User: The surface this minibinder covers is made of helices, a strand edge and nearby loops on a phosphoribosyltransferase domain-containing protein from Verrucomicrobiota.

Target: MQDLDFETIAARLAAYSFPAGIDGVVGIASGGIVPAALVAQRLGVGLKIVAVNYRDETNEPRFSEPRALAPAPDLKTWRRVLLVDDVYVSGKSWHAARALLPAEVEVLPFVMKGKVDFALIRDIEGCVRWPWRVYN

Starting binder: MSLLERLAKEFGLSEENMREVFQMIEKWAEEAIANGEDFDLSPEGLSTLMSRFEYFRENGLFAAQ

Predicted structure:
Amino acid sequence: MQDLDFETIAARLAAYSFPAGIDGVVGIASGGIVPAALVAQRLGVGLKIVAVNYRDETNEPRFSEPRALAPAPDLKTWRRVLLVDDVYVSGKSWHAARALLPAEVEVLPFVMKGKVDFALIRDIEGCVRWPWRVYN
Amino acid sequence: MSLLERLAKEFGLSEENMREVFQMIEKWAEEAIANGEDFDLSPEGLSTLMSRFEYFRENGLFAAQ
């Protein structure tokens, strides 16, 4: 288990070659919220959120309202977006989130950690601790 | 110049305050999802939040943490 700090993450984000022409960033809740905010700030674009854990993947509704039926974010005029999560393993969450976004919008992946070429961190084995999380 | 150094210089925030800012963004996004509402944060909104974080925290305008 490695503890990461903001300085390390900021340095990696500064060195990362993001695709050009990104109009906005969509974060996959909840793990992807802070990663997407950091990327949105890095790119100078807006941030929206998509929730996939309120769909069929959630075994029991824990809410008084049908959150699984909540509308996907309105991307307005965004044509090219990054869809951001914290970790990518099987890709199930990423592809479930992609399916909620308009097909005509170009959606590109980015994650903080994973064995994929769109991950910020590909060289650390095992779990990491994010600086924005409290570990008691 | 790292992202965190740029943010601290531009908005006068410490690393600890930066952690708190991002934790509040996460909380607001989660609350919007729970309420079935859109969450939208513009670059201007992020800048405003960061520049006013100390005021909001001191005056109880954020949820108690």

How do they meet?

Advisor: The binder's second helix lies across the target's Phe6, Ile33, Val34 and Leu38, while its short strand pairs with the target's Leu47. Every structure and binding verdict here comes from prediction, not measurement. Each step edits the incumbent, the best binder so far.

User: What comes of threonine in place of Ala29 and tryptophan in place of Ala34?

Advisor: A large predicted loss, with no reliable placement of the binder. Ala29 rests against the target's Ile33, where a branched side chain may not fit. Ala34 has no steady contact.

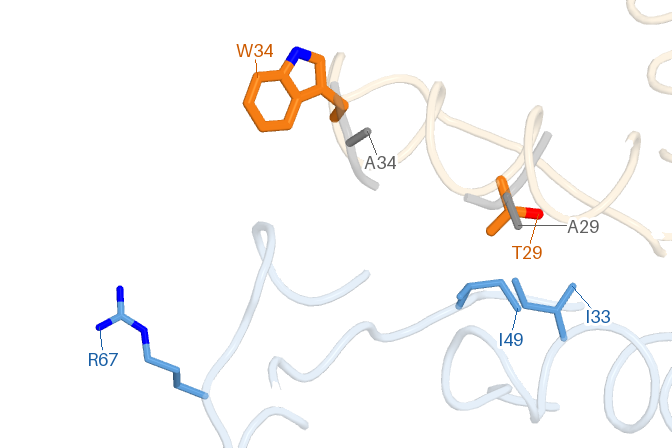
Thr29 and Trp34 with target Ile33 and Ile49; close-ups show old side chains gray, new ones orange and target residues blue. Only one of the repeated predictions is pictured each time, with dashes for its possible hydrogen bonds; the text counts only contacts that most of the models share.

User: And isoleucine in place of Leu4, tyrosine in place of Glu26 and phenylalanine in place of Leu41?

Advisor: This scores far below the incumbent, and its position is uncertain. Leu4 normally touches target Phe6 and Ala10, Glu26 forms a salt bridge with target Arg133, and Leu41 makes the strand pairing. Any of these could be disturbed.

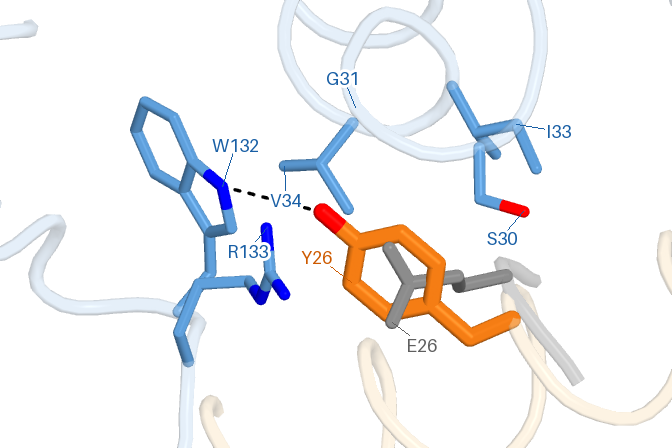
Tyr26 with target Ile33, Val34 and Arg133.

User: Methionine in place of Leu4, leucine in place of Ala34 and tyrosine in place of Leu41?

Advisor: They are predicted to impair binding greatly, leaving no trustworthy arrangement. Leu41 both hydrogen-bonds to target Leu47 through its backbone and packs against it; a ring may fit poorly there.

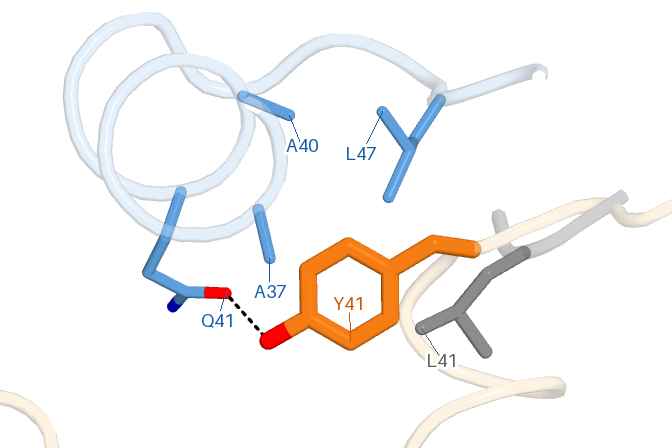
Tyr41 with target Ala37, Ala40 and Leu47.

User: What about histidine in place of Glu26 and glutamate in place of Leu41?

Advisor: Another large predicted loss, without a settled pose. The pair removes the charge facing target Arg133 and puts one where the binder meets the nonpolar target Leu47. Either could be costly.

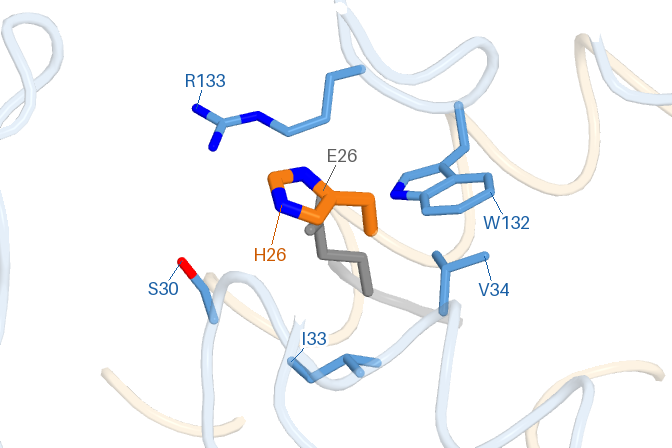
His26 with target Ile33, Val34 and Arg133.

User: Valine in place of Leu4, histidine in place of Phe39 and valine in place of Leu41?

Advisor: The variant scores far below the incumbent and docks unreliably. Phe39 and Leu41 cover target Leu47, with Phe39 also reaching target Ile49. Smaller or more polar replacements plausibly weaken that hydrophobic seal.

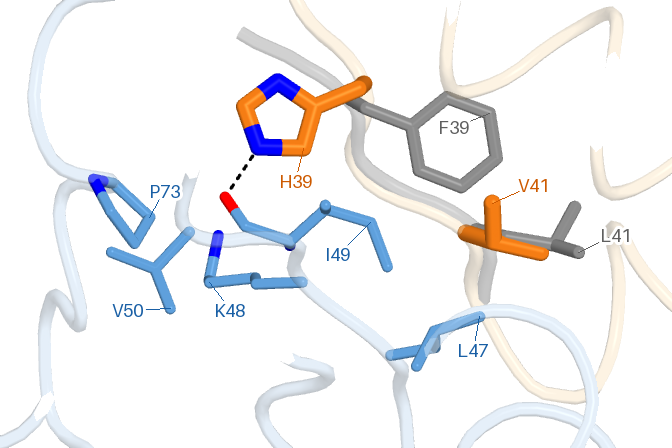
His39 and Val41 with target Leu47, Lys48 and Ile49.

User: Isoleucine in place of Arg6, leucine in place of Glu30 and glutamate in place of Asp38?

Advisor: A predicted gain, and all are carried forward. Asp38 only grazes a target loop; the longer Glu38 reaches the target's Lys48 with a salt bridge, Pro73 by packing and Asp74's backbone with a hydrogen bond. Leu30 trades a hydrogen bond to target Ser30 for packing on target Ile33. Position 6 stays off the target. Credit cannot be divided.

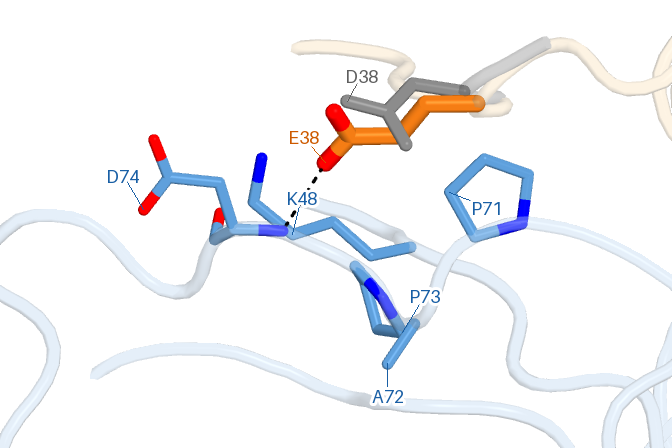
Glu38 with target Lys48, Pro73 and Asp74.

User: Tyrosine in place of Leu3 and isoleucine in place of Glu26?

Advisor: These are predicted to impair binding. Position 3 shifts from target Ala10 to target Leu38 and Arg42, and Ile26 still touches target Ile33 and Val34. The binder's Phe22 and Ile25 both leave target Ala37, suggesting a less snug helix.

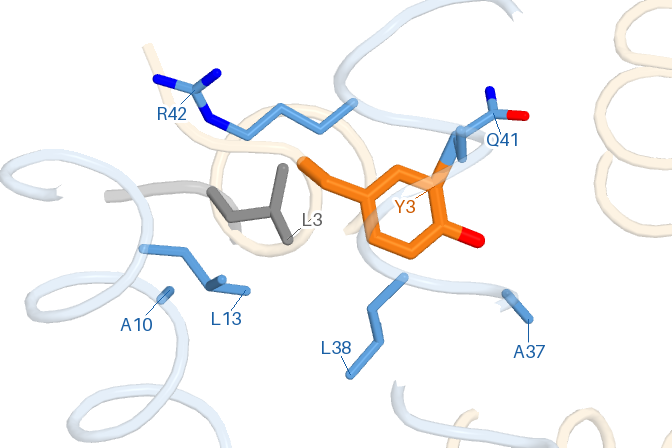
Tyr3 with target Ala10, Leu38 and Arg42.

User: Asparagine in place of Leu7, arginine in place of Gln23 and glutamate in place of Ala29?

Advisor: The predicted loss is large and the placement doubtful. Leu7 leans on target Gln41, and Gln23 hydrogen-bonds to the backbone of target Trp132. Both contacts are at risk, and Glu29 may force a charge against target Ile33.

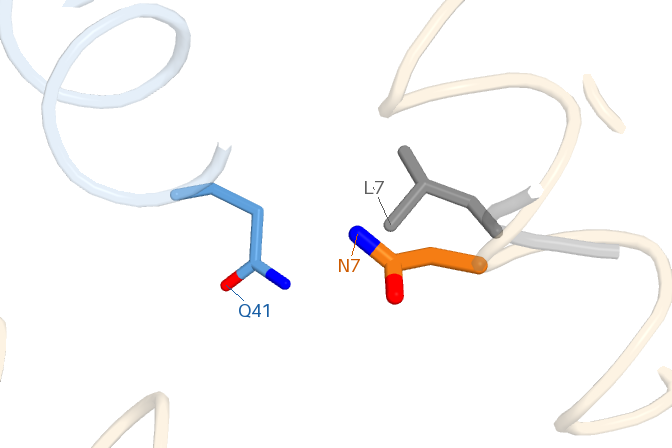
Asn7 with target Gln41, overlaid on the incumbent's pose.

User: Isoleucine in place of Leu4, now with leucine in place of Ile25?

Advisor: This scores above the incumbent and replaces it. Position 4 moves from target Glu7 to the nonpolar target Phe6, Ile9, Ala10 and Leu38, a better match for its chemistry. Leu25 loosens contact with target Ala37, while the binder's Arg19 and Phe22 gain target Trp132. Neither edit is isolated.

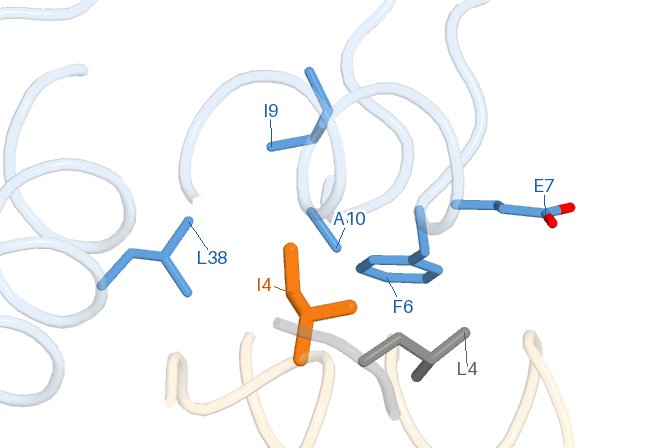
Ile4 with target Phe6, Ile9, Ala10 and Leu38.

User: Threonine in place of Ser2, threonine in place of Ser14 and glutamate in place of Asp40?

Advisor: A predicted loss. The threonines make little or no contact, like the serines. Asp40 forms salt bridges with target Lys48 and Lys76, but Glu40 keeps only the one to Lys48, so length may matter as well as charge.

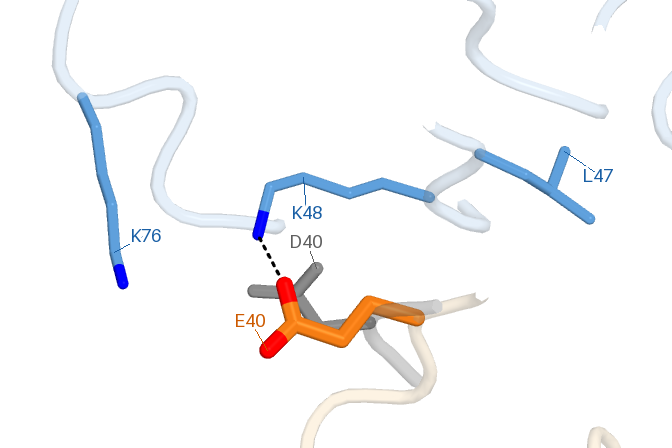
Glu40 with target Lys48 and Lys76.

User: Leucine in place of Ile4 and glycine in place of Asp40?

Advisor: Together they are predicted to impair binding severely. Leu4 keeps target Phe6 and Ala10 but loses target Ile9 and Leu38. Glycine gives up both lysine salt bridges and may make the strand too flexible.

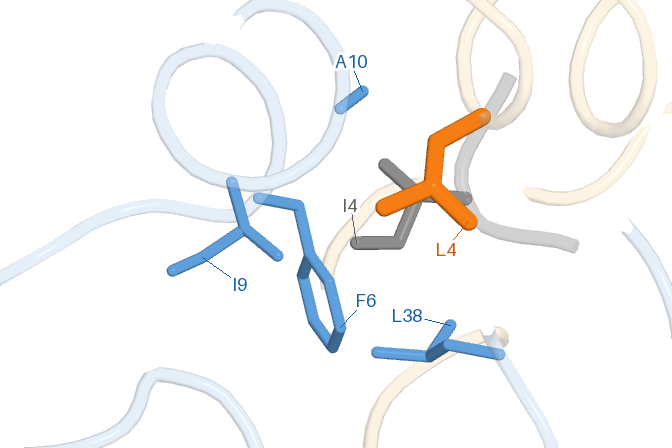
Leu4 with target Phe6, Ile9, Ala10 and Leu38.

User: Glutamate in place of Gln23, aspartate in place of Glu26 and lysine in place of Leu41?

Advisor: This scores far below the incumbent, with no dependable model of the complex. Glutamate cannot donate Gln23's hydrogen bond to target Trp132, aspartate shortens the reach toward target Arg133, and lysine brings charge to target Leu47.

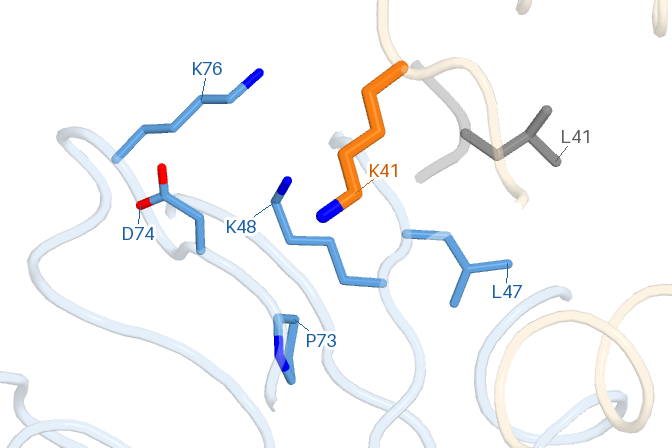
Lys41 with target Leu47 and Lys48, overlaid on the incumbent's pose.

User: Isoleucine in place of Met18 and leucine in place of Arg52?

Advisor: A large predicted gain, so both stay. Ile18 touches target Phe6 as methionine does, and position 52 remains off the target, so their own contacts don't explain it. The binder may settle differently: its Leu25, Glu26 and Met50 gain target Ile33, Val34 and Leu38 respectively, although its Ile4 loses target Phe6 and Ile9.

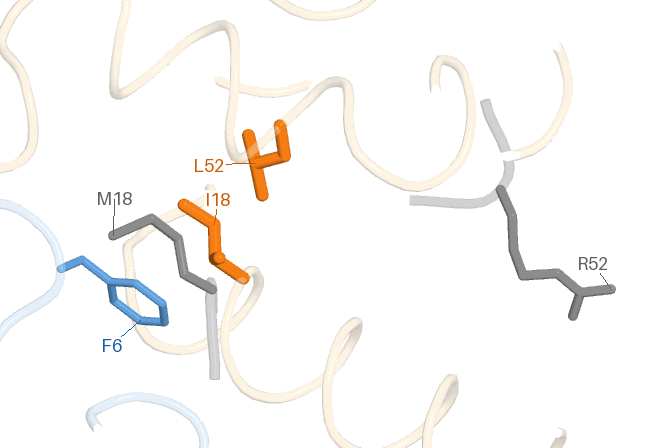
Ile18 and Leu52 with target Phe6.

User: Tyrosine in place of Phe22, methionine in place of Leu46 and leucine in place of Glu54?

Advisor: The predicted loss is large. Tyr22 gains a hydrogen bond to target Gln41 but leaves target Trp132. Met46 loses target Ala37 and Ala40, and Leu54 loses target Gln41. The new bond seemingly cannot repay the lost packing.

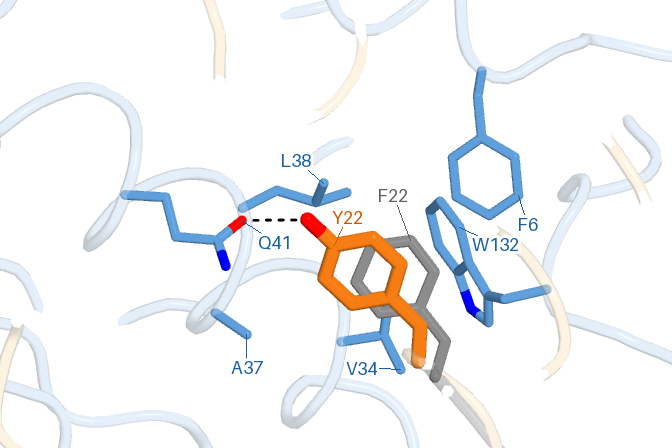
Tyr22 with target Phe6, Leu38, Gln41 and Trp132.

User: Tyrosine in place of Ile33 and leucine in place of Pro43?

Advisor: The pair scores far below the incumbent. Binder Tyr33 keeps target Ala51 and Ala70 but loses target Tyr54. Leu43 slides from target Val45 and Gly46 to Gly44 and Val45. These shifts are modest; losing proline's rigidity at the start of the third helix may also count.

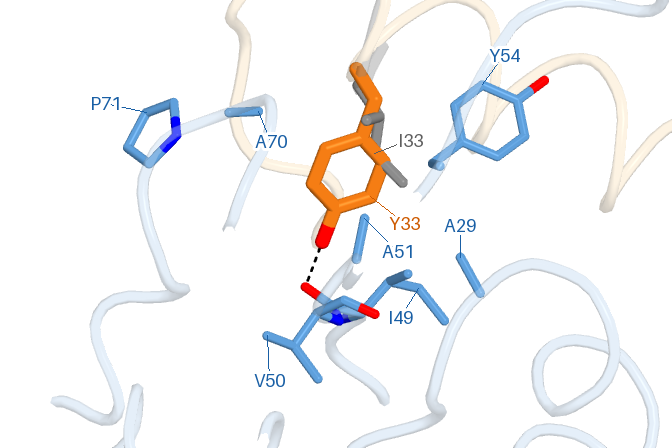
Tyr33 with target Ala51, Tyr54 and Ala70.

User: Aspartate in place of Glu31 and glutamate in place of Asp40?

Advisor: They are predicted to impair binding greatly. Glu40 again keeps target Lys48 and misses target Lys76. Position 31 has no steady contact either way, but aspartate suits helices poorly and could contribute.

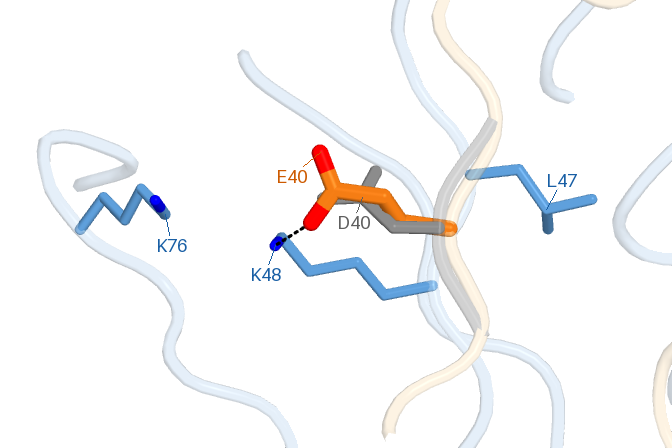
Glu40 with target Leu47, Lys48 and Lys76.

User: Alanine in place of Glu38 and serine in place of Glu54?

Advisor: A predicted loss. Ala38 lets go of target Pro73 and Asp74, and Ser54 of target Gln41. Both seem too short, and new contacts at the binder's amino terminus do not compensate.

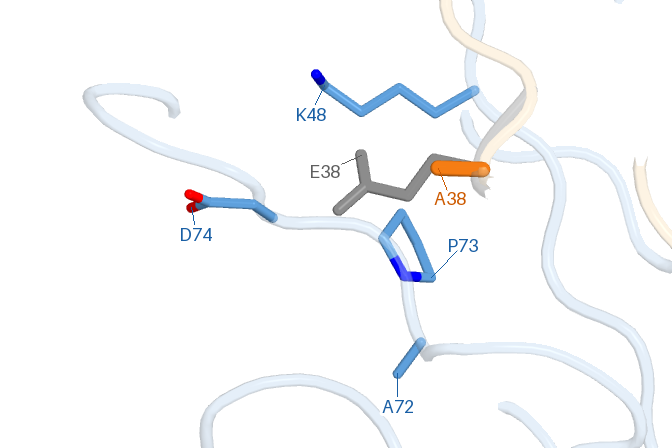
Ala38 with target Pro73 and Asp74.

User: Tyrosine in place of Phe22, methionine in place of Leu25 and aspartate in place of Glu26?

Advisor: This scores far below the incumbent, although Asp26 forms a salt bridge with target Arg133. Tyr22 loses target Phe6 and Trp132, and positions 25 and 26 both leave target Ile33. The binder's Glu15 and Ile18 also lose target Phe6, suggesting the whole helix shifts.

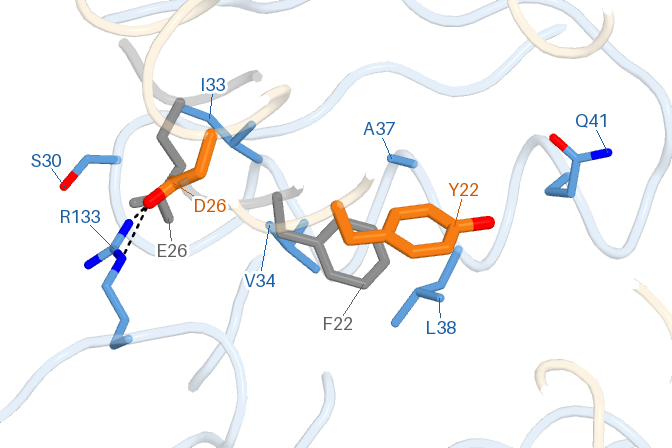
Tyr22 and Asp26 with target Ile33, Val34, Leu38 and Arg133.

User: Leucine in place of Phe22, tyrosine in place of Leu46 and leucine in place of Arg57?

Advisor: A large predicted loss. Leu22 no longer reaches target Leu38, and Leu57 leaves target Ala10. Tyr46 keeps its packing and adds a hydrogen bond to target Ala37's backbone, but its bulk may displace neighbors: binder Met50 also loses target Leu38.

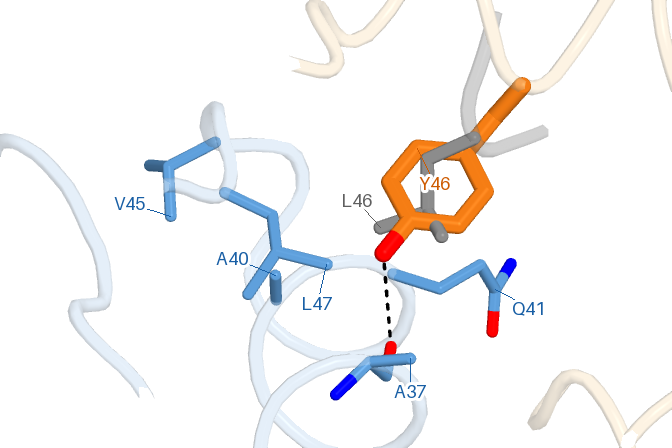
Tyr46 with target Ala37, Ala40 and Gln41.

User: Which design comes out best, and what does this target want?

Advisor: The best carries Ile4, Ile6, Ile18, Leu25, Leu30, Glu38 and Leu52. It scores far above the start, with a confidently predicted interface.

Final binder: MSLIEILAKEFGLSEENIREVFQMLEKWALEAIANGEEFDLSPEGLSTLMSLFEYFRENGLFAAQ

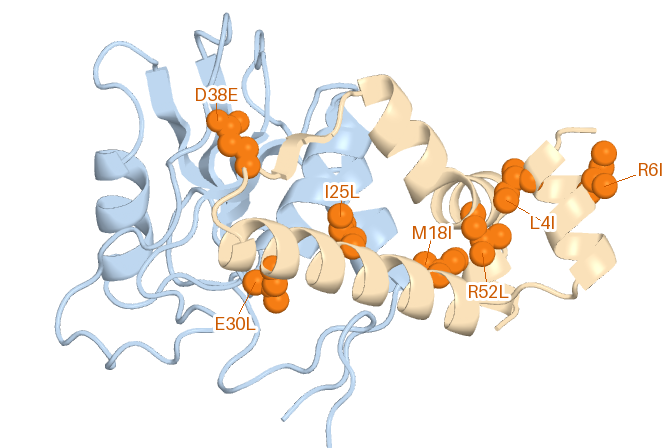
The final complex, with target pale blue, binder pale orange and side chains that differ from the start as orange spheres.

The predictions favor a hydrophobic face on the second helix: Phe22 against target Phe6, Val34, Leu38 and Trp132, Ile18 on target Phe6, and Leu25, a small Ala29 and Leu30 around target Ile33. Glu26 packs there too, and the binder's Ile33 reaches target Tyr54.

Along the strand they favor nonpolar Phe39 and Leu41 against target Ile49 and Leu47, a short acid at position 40 for target Lys48 and Lys76, and a longer one at 38 for the target's Pro73 loop. On the third helix, Pro43, Leu46 and Met50 cover the target's Leu38 to Gly46 region.

They disfavor replacing the binder's Leu41, Phe22, Glu26 or Asp40, enlarging its Ala29, or trading packing for a lone polar bond. Since the edits always come in groups, each of these preferences is an inference.